Researcher: A glutamine on a helix of the target, a stress-response A/B barrel domain-containing protein from leotiomyceta, meets both the first and third heavy-chain loops of our antibody Fv.

The target sequence is: MPITRVTMFKIPDPEHQKQVLEKYKSLAKEAMKDGKLYILSLTAGRPHDDPRRKGYTVTAISRFASMEDMQYYDSQCAAHASLKQFVGPLKEDVMTVFFEADVEA

The starting Fv is: VH: QVQLQQSGPRLVRPSQTLSLTCAISGDSITNKDSTWNWIRQSPSRGLEWLGYTYAGGFVGNDYAVSVKSRITVNPDTSRNQFTLQLNSVTPEDTALYYCARYHVEGGFDYWGQGTLVTVSS VL: QSALTQPASVSGSPGQSITISCTGTSSDASGSGGISWYQQHPDKAPKVLLYYDDKRASGVSSRFSGSKSGNTASLTISGLQAEDQADYHCSSDPGEDPPVFGGGTKLTVL

Backbone model:
């Protein structure tokens, strides 16, 4: 069952927001499992300035073929680990959720 | 071969600042895949991560909640070293202090020799 | 900060296999990343054995292996030897959240 993952960061500095987006661009090309690309899709951007964003300034949405691939991304993917090291000192907060789609339109 | 060499005083009086230095050889503090960490060890708390600095293009830090109000970890790129400053120490800060590299392809793979710091009047 | 729970001690005889557990709480499950394992002999700095749950660090014997199921990571030492007597620590890998060390496990080889 495909898994959708949503991660949102509070990153106050706009230059840091740009740098994180560049890391996501590299991640999409470099993340491998058993020598093969395994992330089905990855979209990242900066939420528009709307009070409902609650201070979150970078969003990434990724899709995986299975829970196993999402768990690999979480705990064993070196490309994702590099992004996490990069983002760690820049963010004030992070929220991550992942789910199987209950509704597709 | 990566080596981490620690230096700093072993006795600090209460309310003073504990300052330690970790010199890096065989790698650069600006390694984009590494953070440079301070970890302490005591019989009552075991290993306790204190904080890190990252200097791989920008300088960033993160600190453990337990010490966040009192700690600073700074890189010195010109000397390829990083420092720990822990303010307002008490006897509870008595511990064996380590510096360590965390690398995305190896975990905490290189550690300093350790510095036993005693906080006592 | 999440907590990682290890048994305080384990023991085994030479040649046996032993397993050391490292269990996070349900709130710890929200922290991403793998588990690393460290060996520490008396008066020495810790030495990395495994990272990303089951990947051996360079130069580490294949007698050391790791696994993770749910919220529990395990370090297995096969063919136990006298020099394996040491303290063993698990740690969460840093990511969005800071790393956390377990309380440590003393291994005695009888």
């Amino acid at each position: 069952m495909p898994i959708t993952r949503v991660t949102m960061f509070k990153i106050p500095d706009p230059e840091h927001q740009k740098q994180v987006l560049e890391k996501y661009k590299s991640l999409a090309k470099e993340a491998m499992k058993d020598g093969k690309l395994y992330i089905l899709s990855l979209t990242a951007g900066r939420p528009h300035d709307d009070p409902r964003r609650k201070g979150y300034t970078v969003t990434a949405i990724s899709r995986f073929a299975s829970m196993e691939d999402m768990q690999y991304y979480d705990s064993q993917c070196a490309a994702h680990a590099s992004l996490k090291q990069f983002v760690g000192p820049l963010k004030e907060d992070v929220m991550t959720v992942f789910f199987e789609a209950d509704v597709e339109a | 071969q990566v080596q981490l060499q620690q230096s700093g005083p072993r006795l600090v009086r209460p309310s003073q600042t504990l300052s330690l230095t970790c010199a890096i050889s065989g790698d650069s503090i600006t390694n984009k895949d590494s953070t440079w960490n301070w970890i302490r060890q005591s019989p009552s708390r075991g290993l306790e991560w204190l904080g890190y600095t990252y200097a791989g293009g920008f300088v960033g830090n993160d600190y453990a909640v337990s010490v966040k109000s009192r700690i600073t970890v700074n890189p010195d790129t010109s000397r390829n070293q990083f420092t720990l400053q822990l303010n307002s120490v008490t006897p509870e800060d008595t511990a064996l202090y380590y510096c360590a590299r965390y690398h995305v392809e190896g975990g905490f793979d290189y550690w300093g020799q350790g510095t036993l710091v005693t906080v006592s009047s | 900060q999440s907590a990682l729970t290890q048994p305080a001690s384990v023991s085994g005889s030479p040649g046996q296999s032993i397993t050391i557990s490292c269990t996070g709480t349900s709130s710890d499950a929200s922290g991403s990343g793998g588990i690393s394992w460290y060996q520490q002999h008396p008066d020495k700095a810790p030495k990395v054995l495994l990272y990303y749950d089951d990947k051996r660090a360079s130069g580490v014997s294949s007698r050391f292996s790791g696994s993770k199921s749910g919220n529990t990571a395990s370090l297995t030492i096969s063919g136990l030897q006298a020099e394996d007597q040491a303290d063993y620590h698990c740690s969460s890998d840093p990511g969005e959240d800071p790393p956390v060390f377990g309380g440590g496990t003393k291994l005695t080889v009888l």

How does the antibody sit around that residue?

Modeller: All structures and outcomes here are computed, and none is confirmed by experiment. Numbering runs sequentially along each chain, and I label antibody residues heavy or light. The glutamine is target Gln85. Heavy Asp33 and Ser34 form backbone hydrogen bonds with it, while heavy Tyr102 and Val104 lie against it. CDR-H2 covers target Phe86, Pro89 and Leu90, CDR-L2 meets target Gln76, and CDR-L3 reaches target Lys84, Lys91 and Val94. Each design is compared with the incumbent, the best so far.

Researcher: What happens with isoleucine in place of heavy Thr35 in CDR-H1, together with tyrosine in place of light Ser32 in CDR-L1?

Modeller: The pair is predicted to weaken binding, so neither edit is kept. The threonine only grazes target Gln85, and the serine brushes target Asp74 and Lys84. Both replacements add bulk, which may crowd the interface, but the design has no reliable pose and neither edit can be singled out.

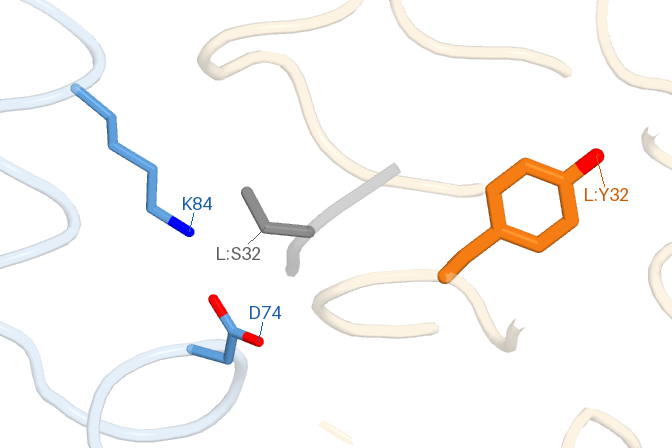
Tyrosine in place of light Ser32, overlaid on the incumbent's pose near target Asp74 and Lys84, with the old side chain gray, the new one orange and target residues blue. Here and below, any dashes link polar atoms that lie close in one sampled model; a bond that most other predictions lack is treated as absent in the text.

Researcher: And alanine in place of light Gly33, in CDR-L1?

Modeller: That design is predicted to bind more weakly, and the glycine stays. It makes faint contact with target Asp74, Ser75 and Lys84, whereas the alanine's contacts are uncertain. Perhaps even a methyl group is too much here, or the loop needs backbone angles that glycine adopts most easily.

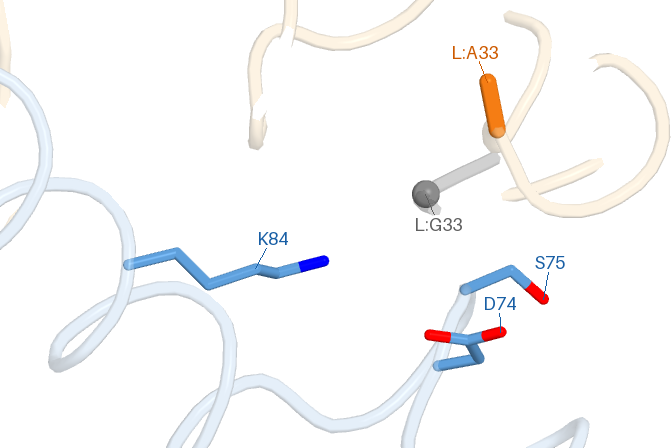
Alanine in place of light Gly33, with target Asp74, Ser75 and Lys84.

Researcher: What about serine in place of heavy Gly60, in CDR-H2?

Modeller: It is expected to reduce affinity, so the incumbent stands. The glycine just reaches target Pro89. Serine would put a hydroxyl near a nonpolar ring that offers no hydrogen bond in return, though without a dependable pose this is only an inference.

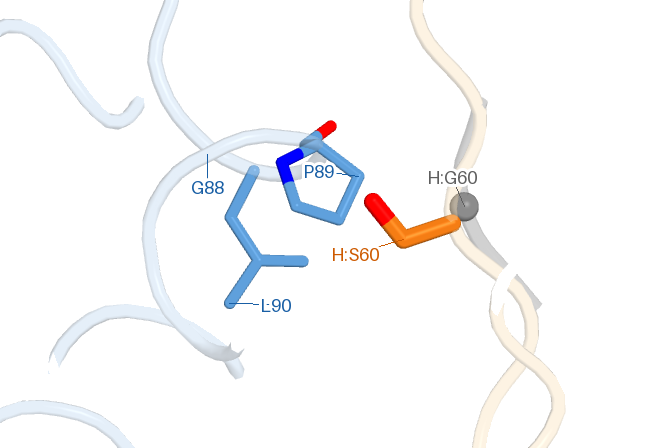
Serine in place of heavy Gly60, overlaid on the incumbent's pose beside target Gly88, Pro89 and Leu90.

Researcher: How does leucine in place of light Gly34, in CDR-L1, fare?

Modeller: The edit is predicted to diminish binding and is dropped. The glycine skims target Ser75, and the leucine cannot be placed with confidence. A large hydrophobic side chain may fit poorly against this polar stretch of the target.

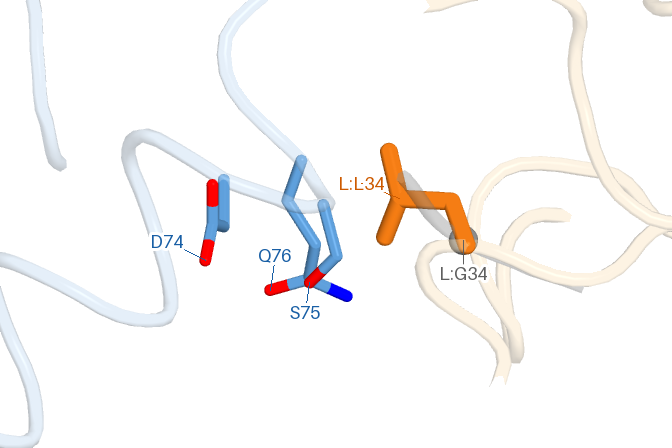
Leucine in place of light Gly34, overlaid on the incumbent's pose beside target Asp74, Ser75 and Gln76.

Researcher: What does isoleucine in place of heavy Val104, in CDR-H3, do?

Modeller: It is predicted to weaken binding, so valine remains. Valine nestles against target Ala81 and Gln85, a helical turn apart. Isoleucine offers similar chemistry with an extra carbon, which suggests a space that is already filled, although the new arrangement is unresolved.

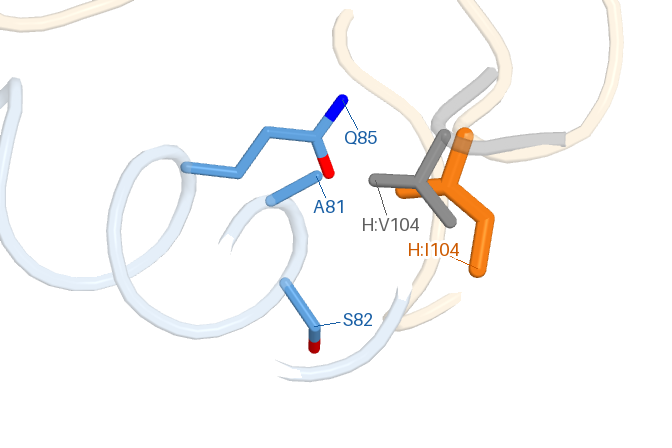
Isoleucine in place of heavy Val104, overlaid on the incumbent's pose with target Ala81, Ser82 and Gln85.

Researcher: And threonine in place of heavy Asp33, in CDR-H1?

Modeller: This design is predicted to bind more weakly and is set aside. The aspartate hydrogen-bonds to target Ser82, besides its backbone bond with target Gln85. No trustworthy pose emerges for threonine, but its hydroxyl has less reach than the carboxylate and may miss that serine.

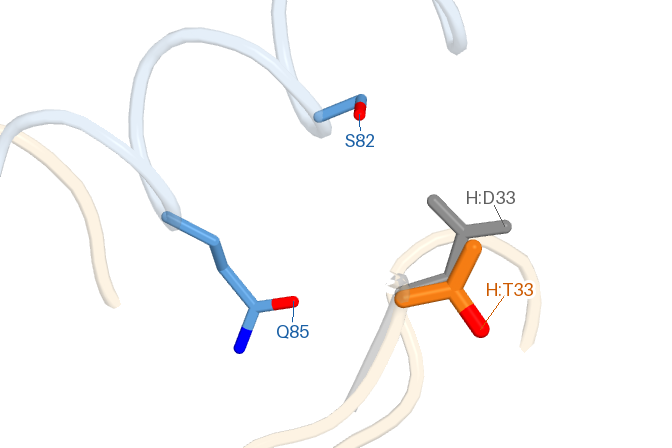
Threonine in place of heavy Asp33, with target Ser82 and Gln85.

Researcher: What about asparagine in place of light Gly34, in CDR-L1?

Modeller: Asparagine is expected to reduce affinity, so glycine stays next to target Ser75. The new contacts are unclear. Since a polar side chain and a hydrophobic one both lose here, limited room or backbone shape is a likelier explanation than polarity.

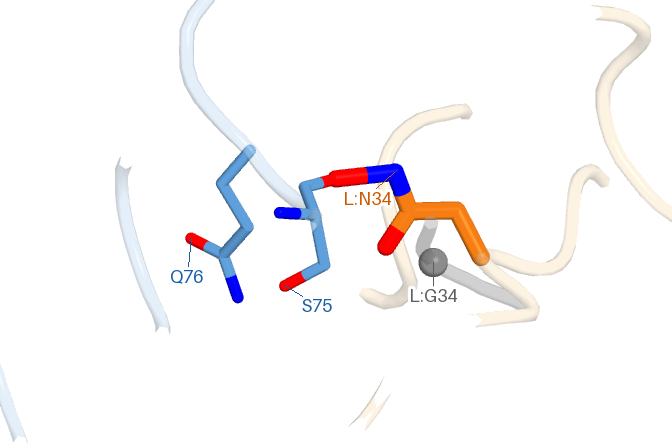
Asparagine in place of light Gly34, with target Ser75 and Gln76.

Researcher: How does tryptophan in place of light Gly95, in CDR-L3, come out?

Modeller: It is predicted to diminish binding, leaving the incumbent unchanged. The glycine lightly meets target Lys84 and Gly88. The largest side chain could push the loop off that helix, but the modelled complex is too uncertain to show it.

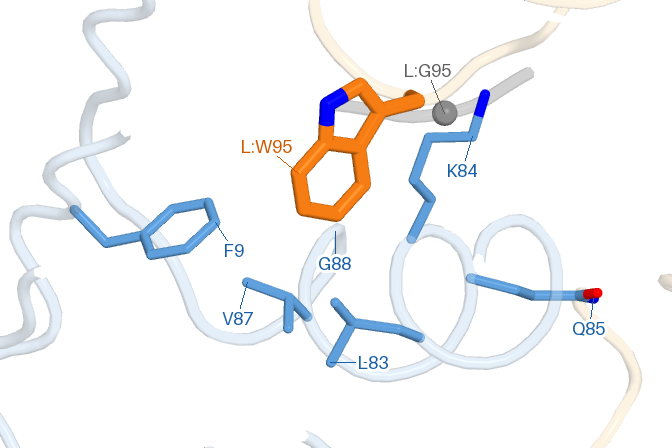
Tryptophan in place of light Gly95, with target Phe9, Leu83, Lys84, Gln85, Val87 and Gly88.

Researcher: And threonine in place of heavy Tyr102, in CDR-H3?

Modeller: That edit is predicted to weaken binding and is not carried forward. The tyrosine rests on target Gln85, and an aromatic ring gives glutamine a broad surface to lie along. Threonine is probably too short to do the same, though its position is not established.

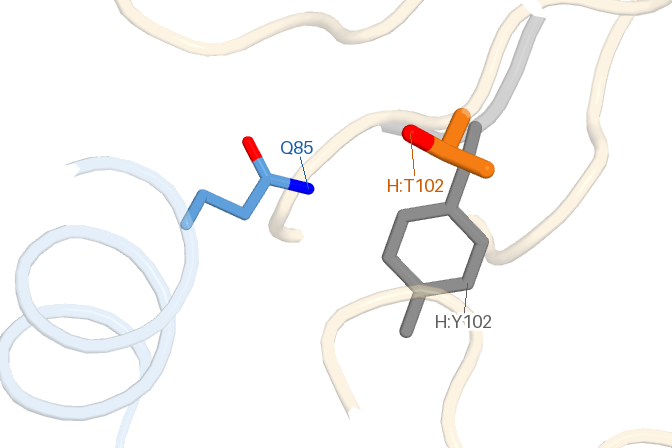
Threonine in place of heavy Tyr102, with target Gln85.

Researcher: What follows from proline in place of light Asp54, in CDR-L2?

Modeller: Proline is expected to reduce affinity, so the starting design remains the incumbent. The aspartate hydrogen-bonds to target Gln76. Proline has no polar side chain or backbone NH, and it restricts the loop's shape. Any of these could matter, and there is no firm pose to decide among them.

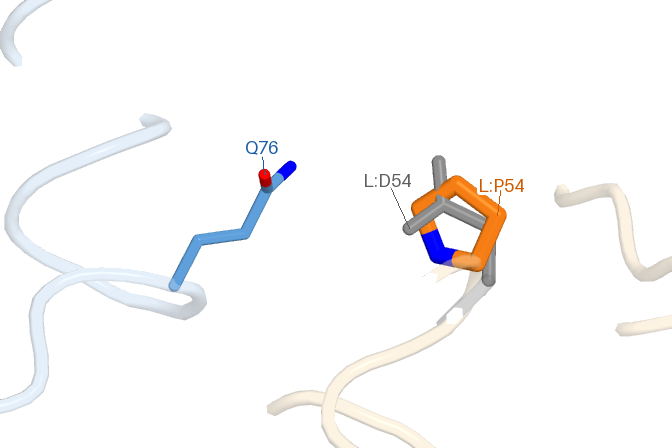
Proline in place of light Asp54, with target Gln76.

Researcher: What about valine in place of heavy Phe58, in CDR-H2?

Modeller: This design is predicted to bind far more tightly and becomes the incumbent. Phenylalanine lies against target Phe86, Pro89 and Leu90. Valine keeps target Leu90 and exchanges the others for target His16, while heavy Tyr54 gains contact with target Gln85. My inference is that a compact, branched side chain lets the loop settle better than the ring does.

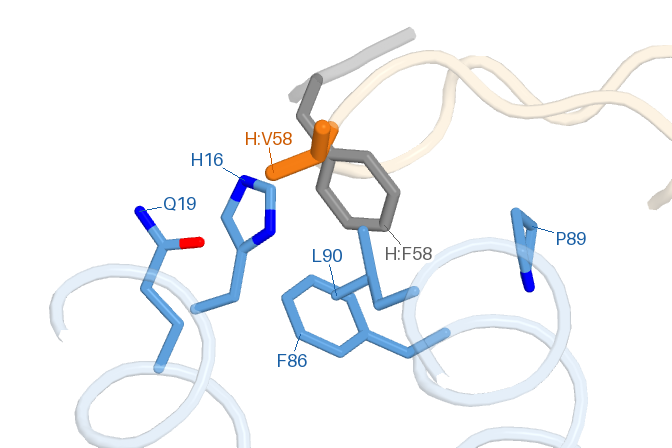
Valine in place of heavy Phe58, with target His16, Gln19, Phe86, Pro89 and Leu90.

Researcher: And lysine in place of heavy Gly57, with phenylalanine in place of heavy Val58, both in CDR-H2?

Modeller: Together they are predicted to weaken binding sharply, and both are discarded. In the incumbent, the glycine grazes target Phe86 and the valine meets target His16 and Leu90; the new design cannot be positioned reliably. Restoring phenylalanine undoes the previous gain and could explain the loss, so the lysine's own effect is unknown.

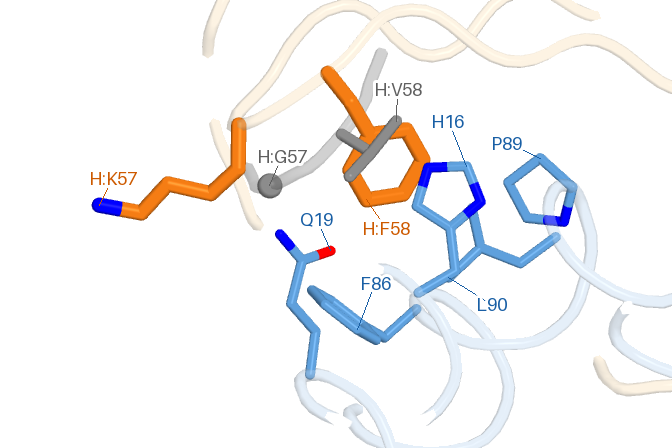
Lysine in place of heavy Gly57 and phenylalanine in place of heavy Val58, with target His16, Gln19, Phe86, Pro89 and Leu90.

Researcher: How does asparagine in place of light Asp53, in CDR-L2, fare?

Modeller: Predicted binding is about the same, so the incumbent keeps its aspartate. Either residue makes only glancing contact with target Ser75 and Gln76. Their shapes are similar, and the negative charge appears to matter little in this design.

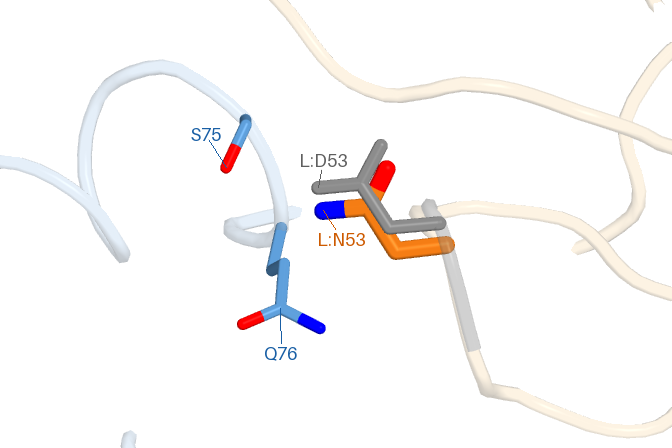
Asparagine in place of light Asp53, with target Ser75 and Gln76.

Researcher: What does tyrosine in place of light Glu96, in CDR-L3, do?

Modeller: It is predicted to boost binding greatly, giving a new incumbent. Glutamate leans on target Lys84, Lys91 and Val94, with a backbone hydrogen bond to target Lys91. Tyrosine loses that bond but keeps the packing and extends it to target Phe9 and Val87. The lysines might seem to call for an acid, yet their long hydrocarbon stems and nonpolar neighbours probably form a patch better suited to an aromatic ring.

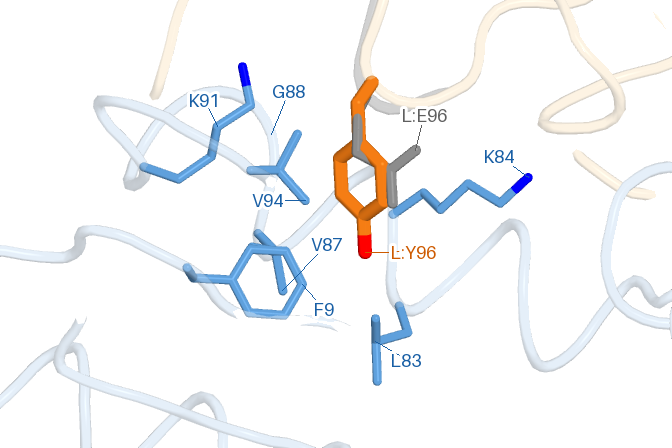
Tyrosine in place of light Glu96, with target Phe9, Lys84, Val87, Lys91 and Val94.

Researcher: What about tyrosine in place of light Ser32, in CDR-L1, on its own?

Modeller: It is expected to leave affinity essentially unchanged, and serine stays. In this incumbent the serine has a backbone hydrogen bond with target Lys84, whereas tyrosine merely brushes target Asp74. The contacts don't explain why that exchange costs so little. The result casts suspicion on isoleucine in place of heavy Thr35 in the earlier pair, but the antibody has since changed elsewhere.

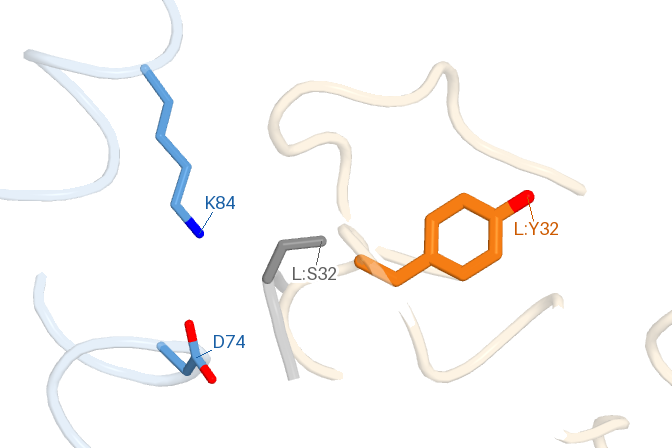
Tyrosine in place of light Ser32, with target Asp74 and Lys84.

Researcher: And isoleucine in place of heavy Val58 in CDR-H2, with phenylalanine in place of light Tyr52 in CDR-L2?

Modeller: The pair is predicted to strengthen binding, and both edits are kept. Isoleucine retains target His16 and Leu90 and adds target Gln19. On the light chain, tyrosine lies against target Ser75 and Gln76, while phenylalanine covers target Gln76, Cys77, Ala78 and Ala81, preserving the backbone hydrogen bond to that glutamine. Elsewhere, light Tyr96 gains a backbone hydrogen bond with target Lys91, and heavy Lys32 loses one with target Ser82. Both edits plausibly improve nonpolar packing, but their contributions cannot be separated.

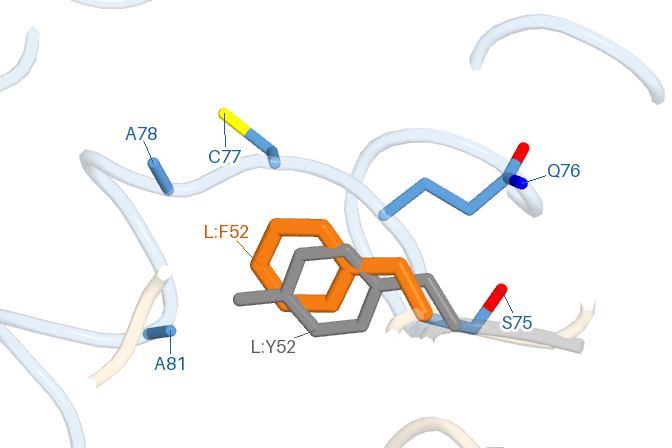
Phenylalanine in place of light Tyr52, with target Ser75, Gln76, Cys77, Ala78 and Ala81.

Researcher: Which design is best overall?

Modeller: This incumbent, which differs from the start by heavy Ile58, light Phe52 and light Tyr96 and is predicted to bind far more tightly, with a confidently modelled interface.

Its sequence is: VH: QVQLQQSGPRLVRPSQTLSLTCAISGDSITNKDSTWNWIRQSPSRGLEWLGYTYAGGIVGNDYAVSVKSRITVNPDTSRNQFTLQLNSVTPEDTALYYCARYHVEGGFDYWGQGTLVTVSS VL: QSALTQPASVSGSPGQSITISCTGTSSDASGSGGISWYQQHPDKAPKVLLYFDDKRASGVSSRFSGSKSGNTASLTISGLQAEDQADYHCSSDPGYDPPVFGGGTKLTVL

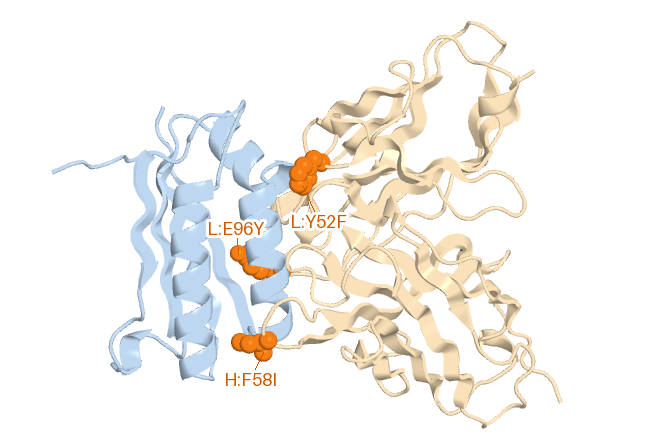
The whole final complex, with the target pale blue, the binder pale orange and the side chains that differ from the start as orange spheres.

Researcher: So what does this target want from a binder?

Modeller: The predictions favor nonpolar side chains matched in shape to each patch. The clearest preferences are a branched aliphatic residue at heavy position 58, against target His16 and Leu90, and tyrosine at light position 96, reaching target Phe9, Val87 and Val94. Phenylalanine at light position 52 appears to suit target Ala78 and Ala81, though its support comes from a paired edit.

Around target Gln85, they favor keeping heavy Ser34, Thr35, Tyr54 and the compact Val104. Heavy Tyr102 is preferred to threonine in the starting design, although it is not among the main final contacts. Heavy Asp33 and light Asp54 supply polar partners for target Ser82 and Gln76, respectively.

They disfavor phenylalanine at heavy position 58, isoleucine at heavy 104, threonine at heavy 33 and proline at light 54. They also favor leaving heavy Gly60 and light Gly33, Gly34 and Gly95 alone: these hardly contact the target, yet every replacement tried is predicted to weaken binding.